Researcher: The target is a tail fiber assembly protein from Xenorhabdus.

Target sequence: MYYYSAKMNAFYPVEMKQRYIDAGSWPDDGIEVSESVFNEFAIIDPPVGKRRVAGSDGLPAWGDIPPPTPEEWQRSAEREKQRLMNEARDKIAPLQDAVDLEMA

Starting nanobody, numbered sequentially along the chain: QVQLVESGGALVQPGGSLRLSCAASGRTISDLYFRWYRQAPGKEREWVAYISSLDGSTLYEDSVKGRFTISRDDARNTVYLQMNSLKPEDTAVYYCAAFEYTVRGPEDYWGQGTQVTVSS

Folding the sequences together gives this model.
């Protein structure tokens, strides 16, 4: 069993409740949820293009990933472009060596 | 501080089997939740398997159910992924990941990965 806090968008194991209270980090809006809810929203990969968000009922839900800021978008796109260029170079170089040595 | 090191990745033929190991150091694994992830070239990393620290219950991604088994050996401080009936689509770098609950929230630890290639 777990608690889910919509305010924190986070799960808390029930058996740790007192430890969180003693540390001053227990959320005041916790709702007890089943292990199947925890598994769906904390363990299993989100659906494509989704992230866990707090629903209006205080339970976890799937929401759309917000668009990046223009600056974040530019940095992210440049890193991805560079990663793909590096990956292509790495694949071409080793593949060329493999073709030279074997007919795969 | 937890360090995770994967091993056991290899080249195997379709239908073959492998057992991956994830050796933990820095502390015991007793309170850690373990996951295996995999990442094929050009794809996003995806969750594969999970074992709870609370009750040892396991969970698997649909495409590996019945073929893969996650297990833990607390005495050896190691988690395993037994992979049977391997298919070419299982080709990926496999990552061991762990998390623990702290009073500040969950903290994650990641290994460096081990390559599994399934090819004829």
């Amino acid at each position: 069993m777990y608690y889910y806090s919509a305010k924190m968008n986070a799960f808390y194991p029930v058996e740790m409740k007192q430890r969180y209270i003693d540390a001053g980090s227990w959320p005041d809006d916790g709702i007890e949820v089943s292990e199947s809810v925890f598994n769906e929203f904390a363990i299993i990969d989100p659906p494509v293009g989704k992230r866990r968000v707090a629903g209006s009922d205080g339970l976890p839900a799937w929401g759309d990933i917000p668009p990046p800021t223009p600056e974040e978008w530019q940095r992210s796109a440049e890193r991805e472009k560079q990663r793909l260029m590096n990956e292509a170079r790495d694949k071409i170089a080793p593949l060329q060596d493999a073709v030279d040595l074997e007919m795969a | 501080q937890v360090q995770l090191v994967e091993s056991g990745g290899a080249l195997v033929q379709p239908g073959g089997s492998l057992r991956l190991s994830c050796a933990a150091s820095g502390r015991t694994i007793s309170d850690l939740y373990f996951r295996w992830y995999r990442q094929a070239p050009g794809k996003e990393r995806e969750w594969v398997a999970y074992i709870s620290s609370l009750d040892g219950s396991t969970l698997y991604e649909d495409s590996v159910k019945g073929r893969f088994t996650i297990s833990r050996d607390d005495a050896r401080n190691t988690v395993y992924l037994q992979m049977n009936s391997l298919k070419p689509e299982d080709t990926a770098v496999y990552y061991c990941a762990a998390f623990e609950y702290t009073v500040r929230g969950p903290e994650d630890y990641w290994g460096q990965g081990t390559q599994v290639t399934v090819s004829s």

Modeller: Every structure and binding outcome here is computed rather than measured.

Researcher: What happens with p.Tyr101Val and p.Thr102Ala in the binder's CDR3?

Modeller: The mutant ranks lower than the starting design, our incumbent. Binder Tyr101 rests against target Pro13, Met16 and Phe38, while Thr102 makes a backbone hydrogen bond with target Tyr20. Valine may be too short for that hydrophobic patch, but the mutant has no reliable pose to show its contacts.

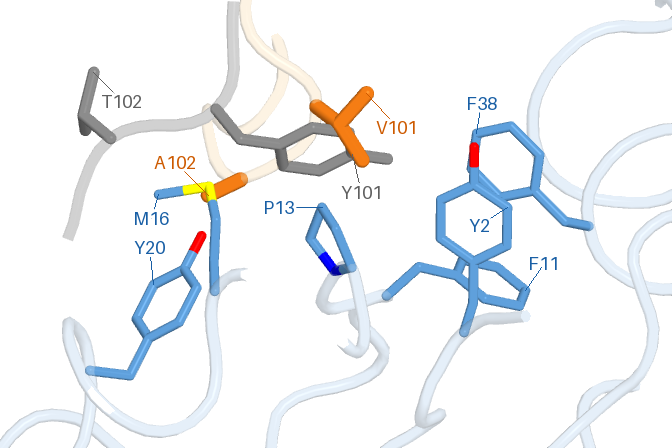
Swaps p.Tyr101Val and p.Thr102Ala are overlaid on the incumbent's pose, with old side chains gray, new ones orange, and target residues, including Pro13, Met16 and Tyr20, blue. Dashes in these pictures mark polar contacts in a single prediction; only those that persist from model to model count as bonds in the text.

Researcher: And p.Arg35Glu in CDR1 with p.Leu54Ile in CDR2?

Modeller: Predicted binding is much weaker. In the incumbent, Arg35 grazes target Ala42 and Ile43, and Leu54 lies against target Tyr2 and Glu15. Either the charge reversal or the altered branching could matter; the mutant's placement is too uncertain to say.

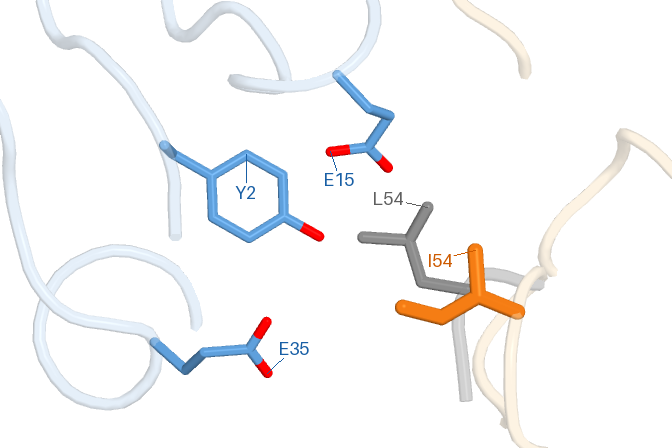
Swap p.Leu54Ile is overlaid near target Tyr2, Glu15 and Glu35.

Researcher: How about p.Val103Pro and p.Pro106Ile in CDR3?

Modeller: The calculation strongly disfavors them. Binder Val103 touches target Arg19, Tyr20 and Ala23 and makes a backbone hydrogen bond with Ser25, whereas binder Pro106 has no consistent partner. Relocating a proline might reshape the loop, though no dependable structure emerges.

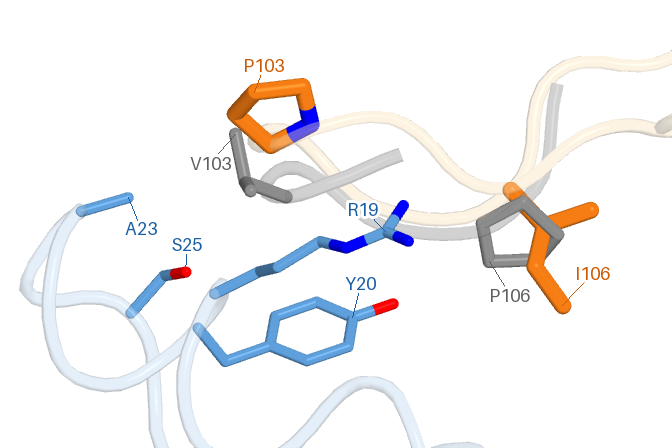
Swaps p.Val103Pro and p.Pro106Ile are overlaid, with target Arg19, Tyr20, Ala23 and Ser25 drawn.

Researcher: What does p.Leu54Ile do alongside p.Phe99Leu in CDR3?

Modeller: The pair is predicted to diminish binding. Binder Phe99 leans on target Ile43, and leucine would offer that hydrophobic residue less surface. The new contacts are uncertain, and position 54 may contribute too.

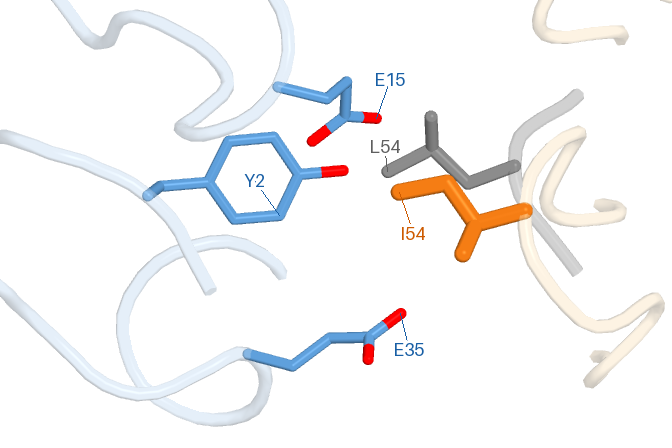
Swap p.Leu54Ile appears with target Tyr2, Glu15 and Glu35.

Researcher: And p.Leu54Ile with p.Tyr33His in CDR1?

Modeller: That ranks far worse. Binder Tyr33 only brushes target Tyr2 and Pro13, and the mutant cannot be placed reliably, so the contacts don't explain a drop this large.

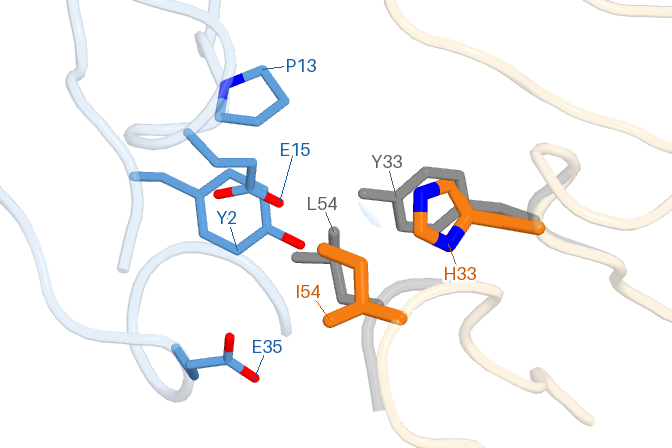
Swaps p.Leu54Ile and p.Tyr33His are superimposed near target Tyr2, Pro13 and Glu15.

Researcher: What about p.Leu54His and p.Tyr101Gln?

Modeller: Predicted binding falls sharply, leaving no trustworthy pose. Both swaps make packing side chains more polar. Glutamine plausibly suits target Pro13, Met16 and Phe38 less well than an aromatic ring, although its effect isn't isolated.

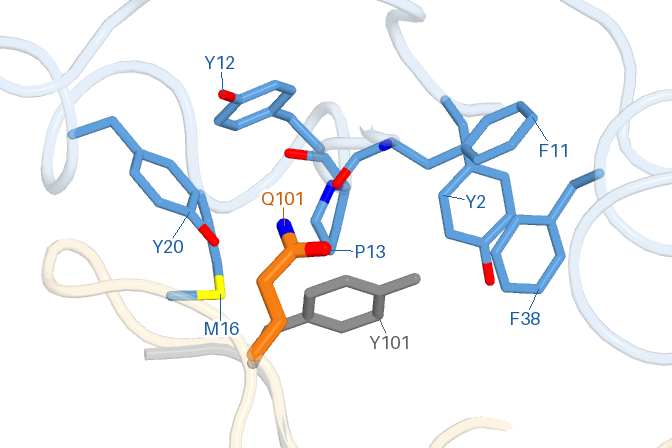
Swap p.Tyr101Gln is overlaid beside target Pro13, Met16 and Phe38.

Researcher: How does p.Leu59Tyr in CDR2 fare with p.Thr102Trp?

Modeller: It ranks far lower. Binder Leu59 sits against target Asn39, and Thr102 has its backbone bond to target Tyr20. Both replacements are bulkier and might crowd the interface, but where they settle is unresolved.

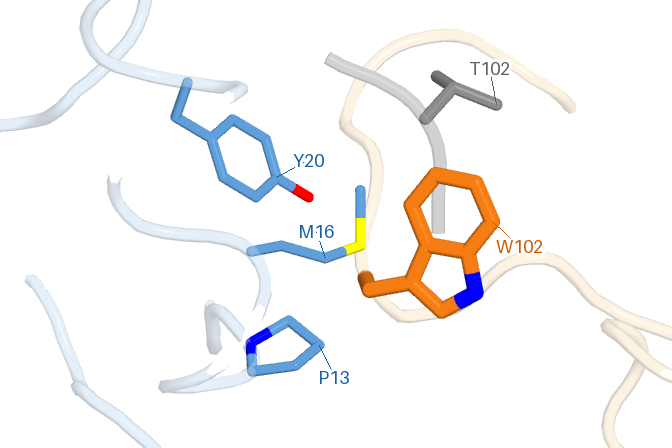
Swap p.Thr102Trp is superimposed near target Pro13, Met16 and Tyr20.

Researcher: And p.Leu54Ile with p.Val103Ala?

Modeller: This mutant is disfavored by the calculation, and its geometry is unclear. Alanine would cover less of the target helix at Arg19, Tyr20 and Ala23. Every pairing with p.Leu54Ile ranks lower, which casts suspicion on it without isolating it.

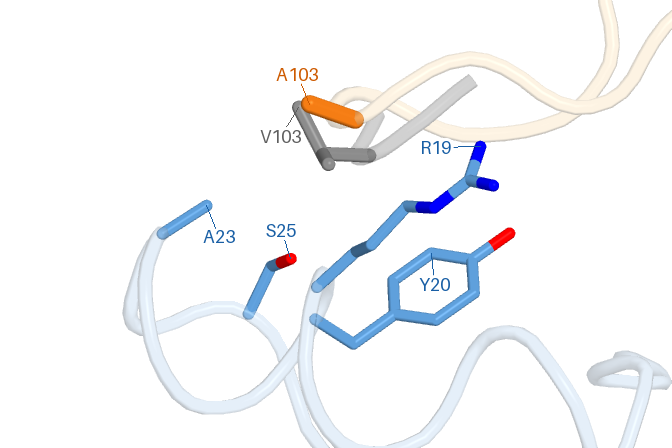
Swap p.Val103Ala is overlaid beside target Arg19, Tyr20 and Ala23.

Researcher: What comes of p.Leu54Gly with p.Val103Pro?

Modeller: Predicted binding is weaker. Glycine removes the side chain that meets target Tyr2 and Glu15, while proline constrains CDR3. With no credible pose, their effects remain hard to separate.

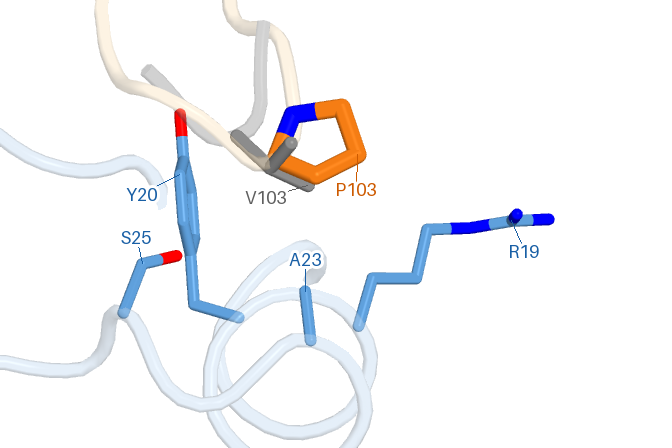
Swap p.Val103Pro appears with target Arg19, Tyr20, Ala23 and Ser25.

Researcher: And p.Tyr50Val in CDR2 with p.Tyr101Asp?

Modeller: They rank far worse. The binder gives up one ring against target Ile43 and another against Pro13, Met16 and Phe38. Burying aspartate's charge in that nonpolar patch would probably be costly, though the new arrangement is uncertain.

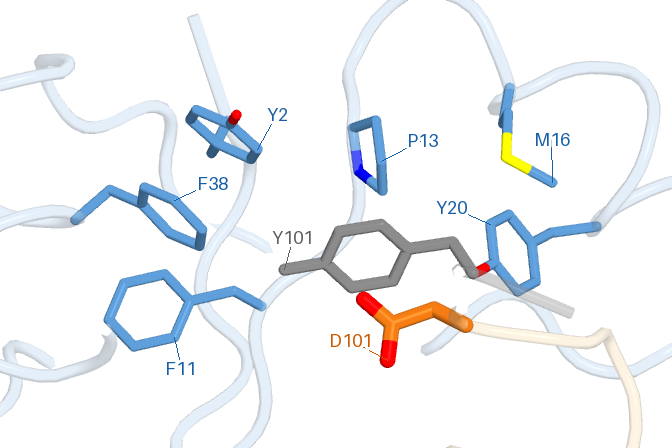
Swap p.Tyr101Asp is superimposed near target Pro13, Met16 and Phe38.

Researcher: What about p.Tyr101Phe with p.Val103Pro?

Modeller: This mutant ranks far higher and becomes the incumbent, carrying both swaps forward. Binder Phe101 keeps target Pro13, Met16 and Phe38 and adds Tyr2. Binder Pro103 retains valine's contacts, including the backbone bond to target Ser25. Dropping the hydroxyl while keeping the ring may suit the hydrophobic patch. Since p.Val103Pro also appears in lower-ranking mutants, phenylalanine looks the likelier contributor, but neither swap is tested alone.

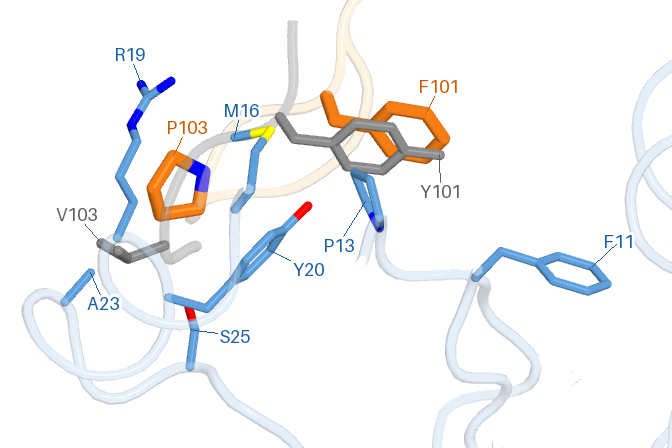
Swaps p.Tyr101Phe and p.Val103Pro appear with target Pro13, Met16, Arg19, Tyr20 and Ala23.

Researcher: From there, what do p.Phe99Met and p.Pro103Ile do?

Modeller: They are predicted to diminish binding. Binder Met99 loses phenylalanine's packing with target Ile43 and only skims Phe38. Binder Ile103 keeps target Ala23 and the Ser25 bond but loses Arg19 and Tyr20. A hydrogen bond from binder Tyr33 to target Tyr2 also disappears. Both replacements are hydrophobic, so shape seems to matter as well.

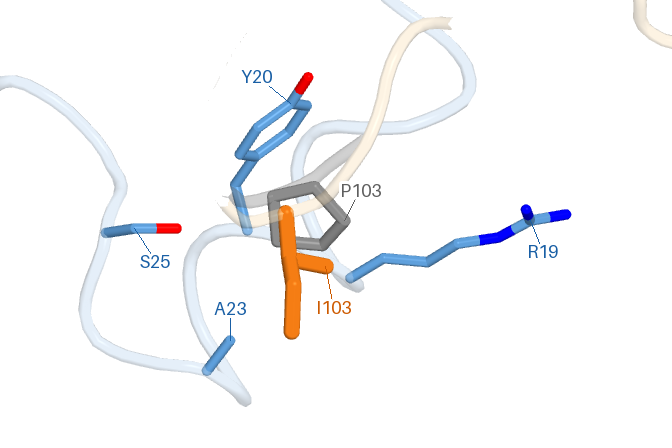
Swap p.Pro103Ile is shown with target Arg19, Tyr20, Ala23 and Ser25.

Researcher: How about p.Arg35Tyr and p.Thr102Ala?

Modeller: The calculation strongly disfavors the pair. A rigid ring replaces flexible arginine near target Ala42 and Ile43. Alanine could in principle keep the backbone bond to target Tyr20, so threonine might instead help shape the loop. Without a reliable pose, the cause stays open.

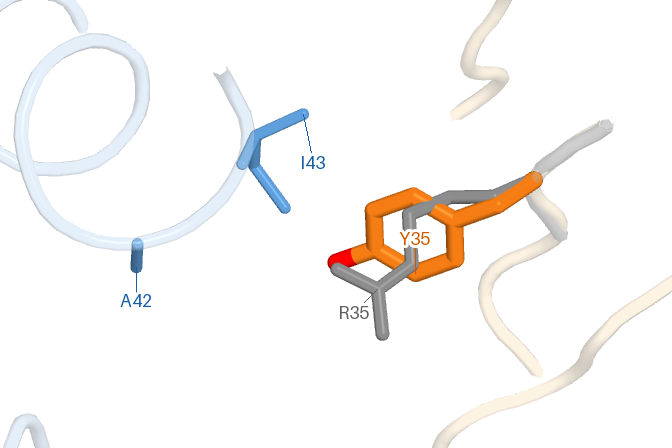
Swap p.Arg35Tyr is overlaid beside target Ala42 and Ile43.

Researcher: And p.Phe101Ala with p.Thr102Ile?

Modeller: Predicted binding is far weaker. Alanine removes the ring that meets target Tyr2, Pro13, Met16 and Phe38, probably leaving a gap. Isoleucine also trades threonine's hydroxyl for nonpolar bulk, and the resulting contacts are unresolved.

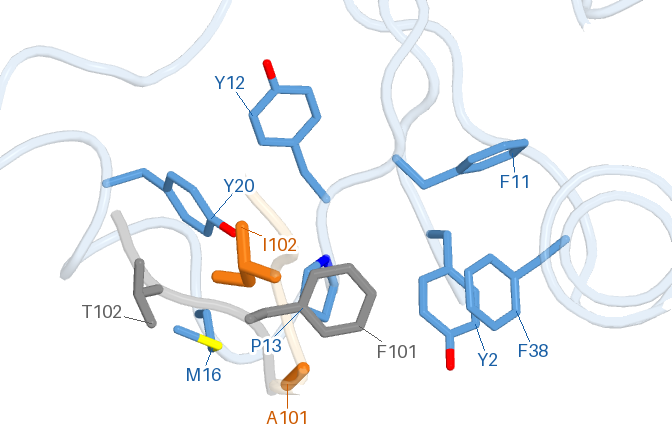
Swaps p.Phe101Ala and p.Thr102Ile are superimposed near target Pro13, Met16, Tyr20 and Phe38.

Researcher: What happens with p.Asp55Ser and p.Ser57Lys in CDR2?

Modeller: The ranking is about unchanged, so the incumbent stays. Binder Asp55 sits near the like charge of target Glu35, whereas Ser55 hydrogen-bonds to it. Binder Lys57, like the serine before it, makes only glancing contact with that glutamate. The chemistry looks more complementary, so the contacts don't explain the lack of gain.

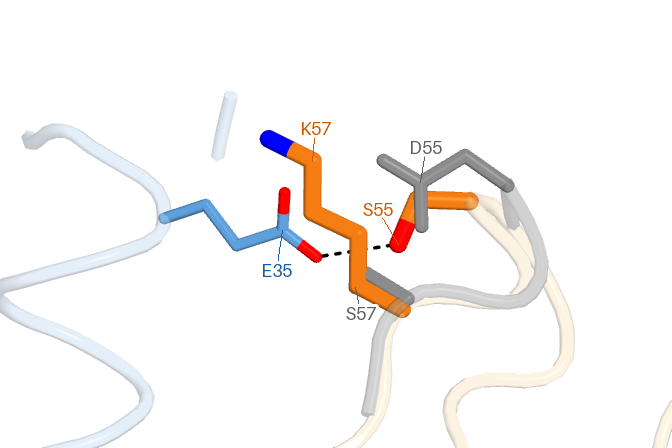
Swaps p.Asp55Ser and p.Ser57Lys are shown with target Glu35.

Researcher: And p.Asp55Asn with p.Pro103Val?

Modeller: The mutant ranks better and takes over as incumbent. Neutral Asn55 hydrogen-bonds to target Glu35, and binder Ser57 gains a bond to it too. Binder Val103 keeps the same partners as proline. Removing the charge brings no gain in the previous mutant, so the paired bonds may be what helps, though the return to valine could also contribute.

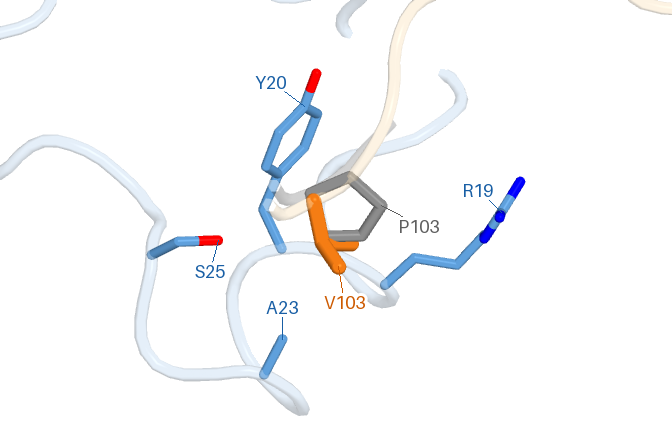
Swap p.Pro103Val appears with target Arg19, Tyr20, Ala23 and Ser25.

Researcher: Which design ranks highest overall?

Modeller: This one, which differs from the start by p.Asp55Asn and p.Tyr101Phe. Its predicted binding is far stronger than the start's, with moderate confidence in the modelled interface.

Its sequence: QVQLVESGGALVQPGGSLRLSCAASGRTISDLYFRWYRQAPGKEREWVAYISSLNGSTLYEDSVKGRFTISRDDARNTVYLQMNSLKPEDTAVYYCAAFEFTVRGPEDYWGQGTQVTVSS

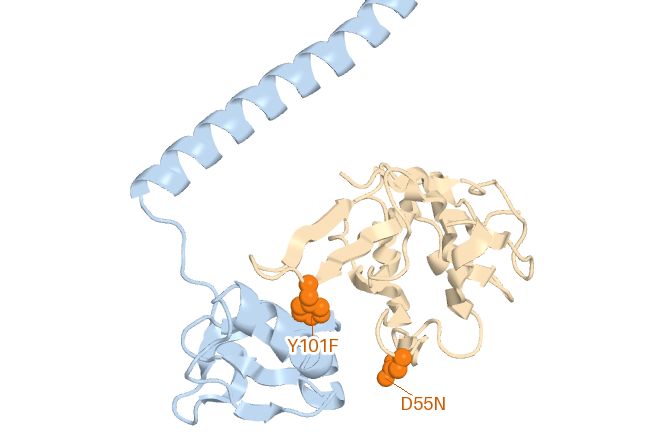
The whole final complex shows the target in pale blue and the binder in pale orange, with the side chains from p.Asp55Asn and p.Tyr101Phe as orange spheres.

Researcher: What does this target want from a binder?

Modeller: The predictions favor well-fitted hydrophobic side chains in CDR3: phenylalanine at 101 against target Tyr2, Pro13, Met16 and Phe38, and compact valine at 103 against target Arg19, Tyr20 and Ala23, with proline tolerated there alongside Phe101. Binder positions 102 and 103 also make backbone hydrogen bonds with target Tyr20 and Ser25, respectively.

The favored design keeps aromatic Trp47, Tyr50 and Phe99 around target Ile43. Trp47, in the framework, also meets target Ile44 and forms a backbone bond with Asp45. Binder Leu54 and Leu59 rest on target Glu15 and Asn39, while neutral donors, Asn55 and Ser57, serve target Glu35.

The calculations generally disfavor mutants with small or polar nonaromatic residues at 101, lost rings at 50 or 99, or replacements for binder Arg35, Leu54 or Thr102, and they hint against negative charge at 55. Because every mutant pairs two swaps, these single-position preferences remain inferences.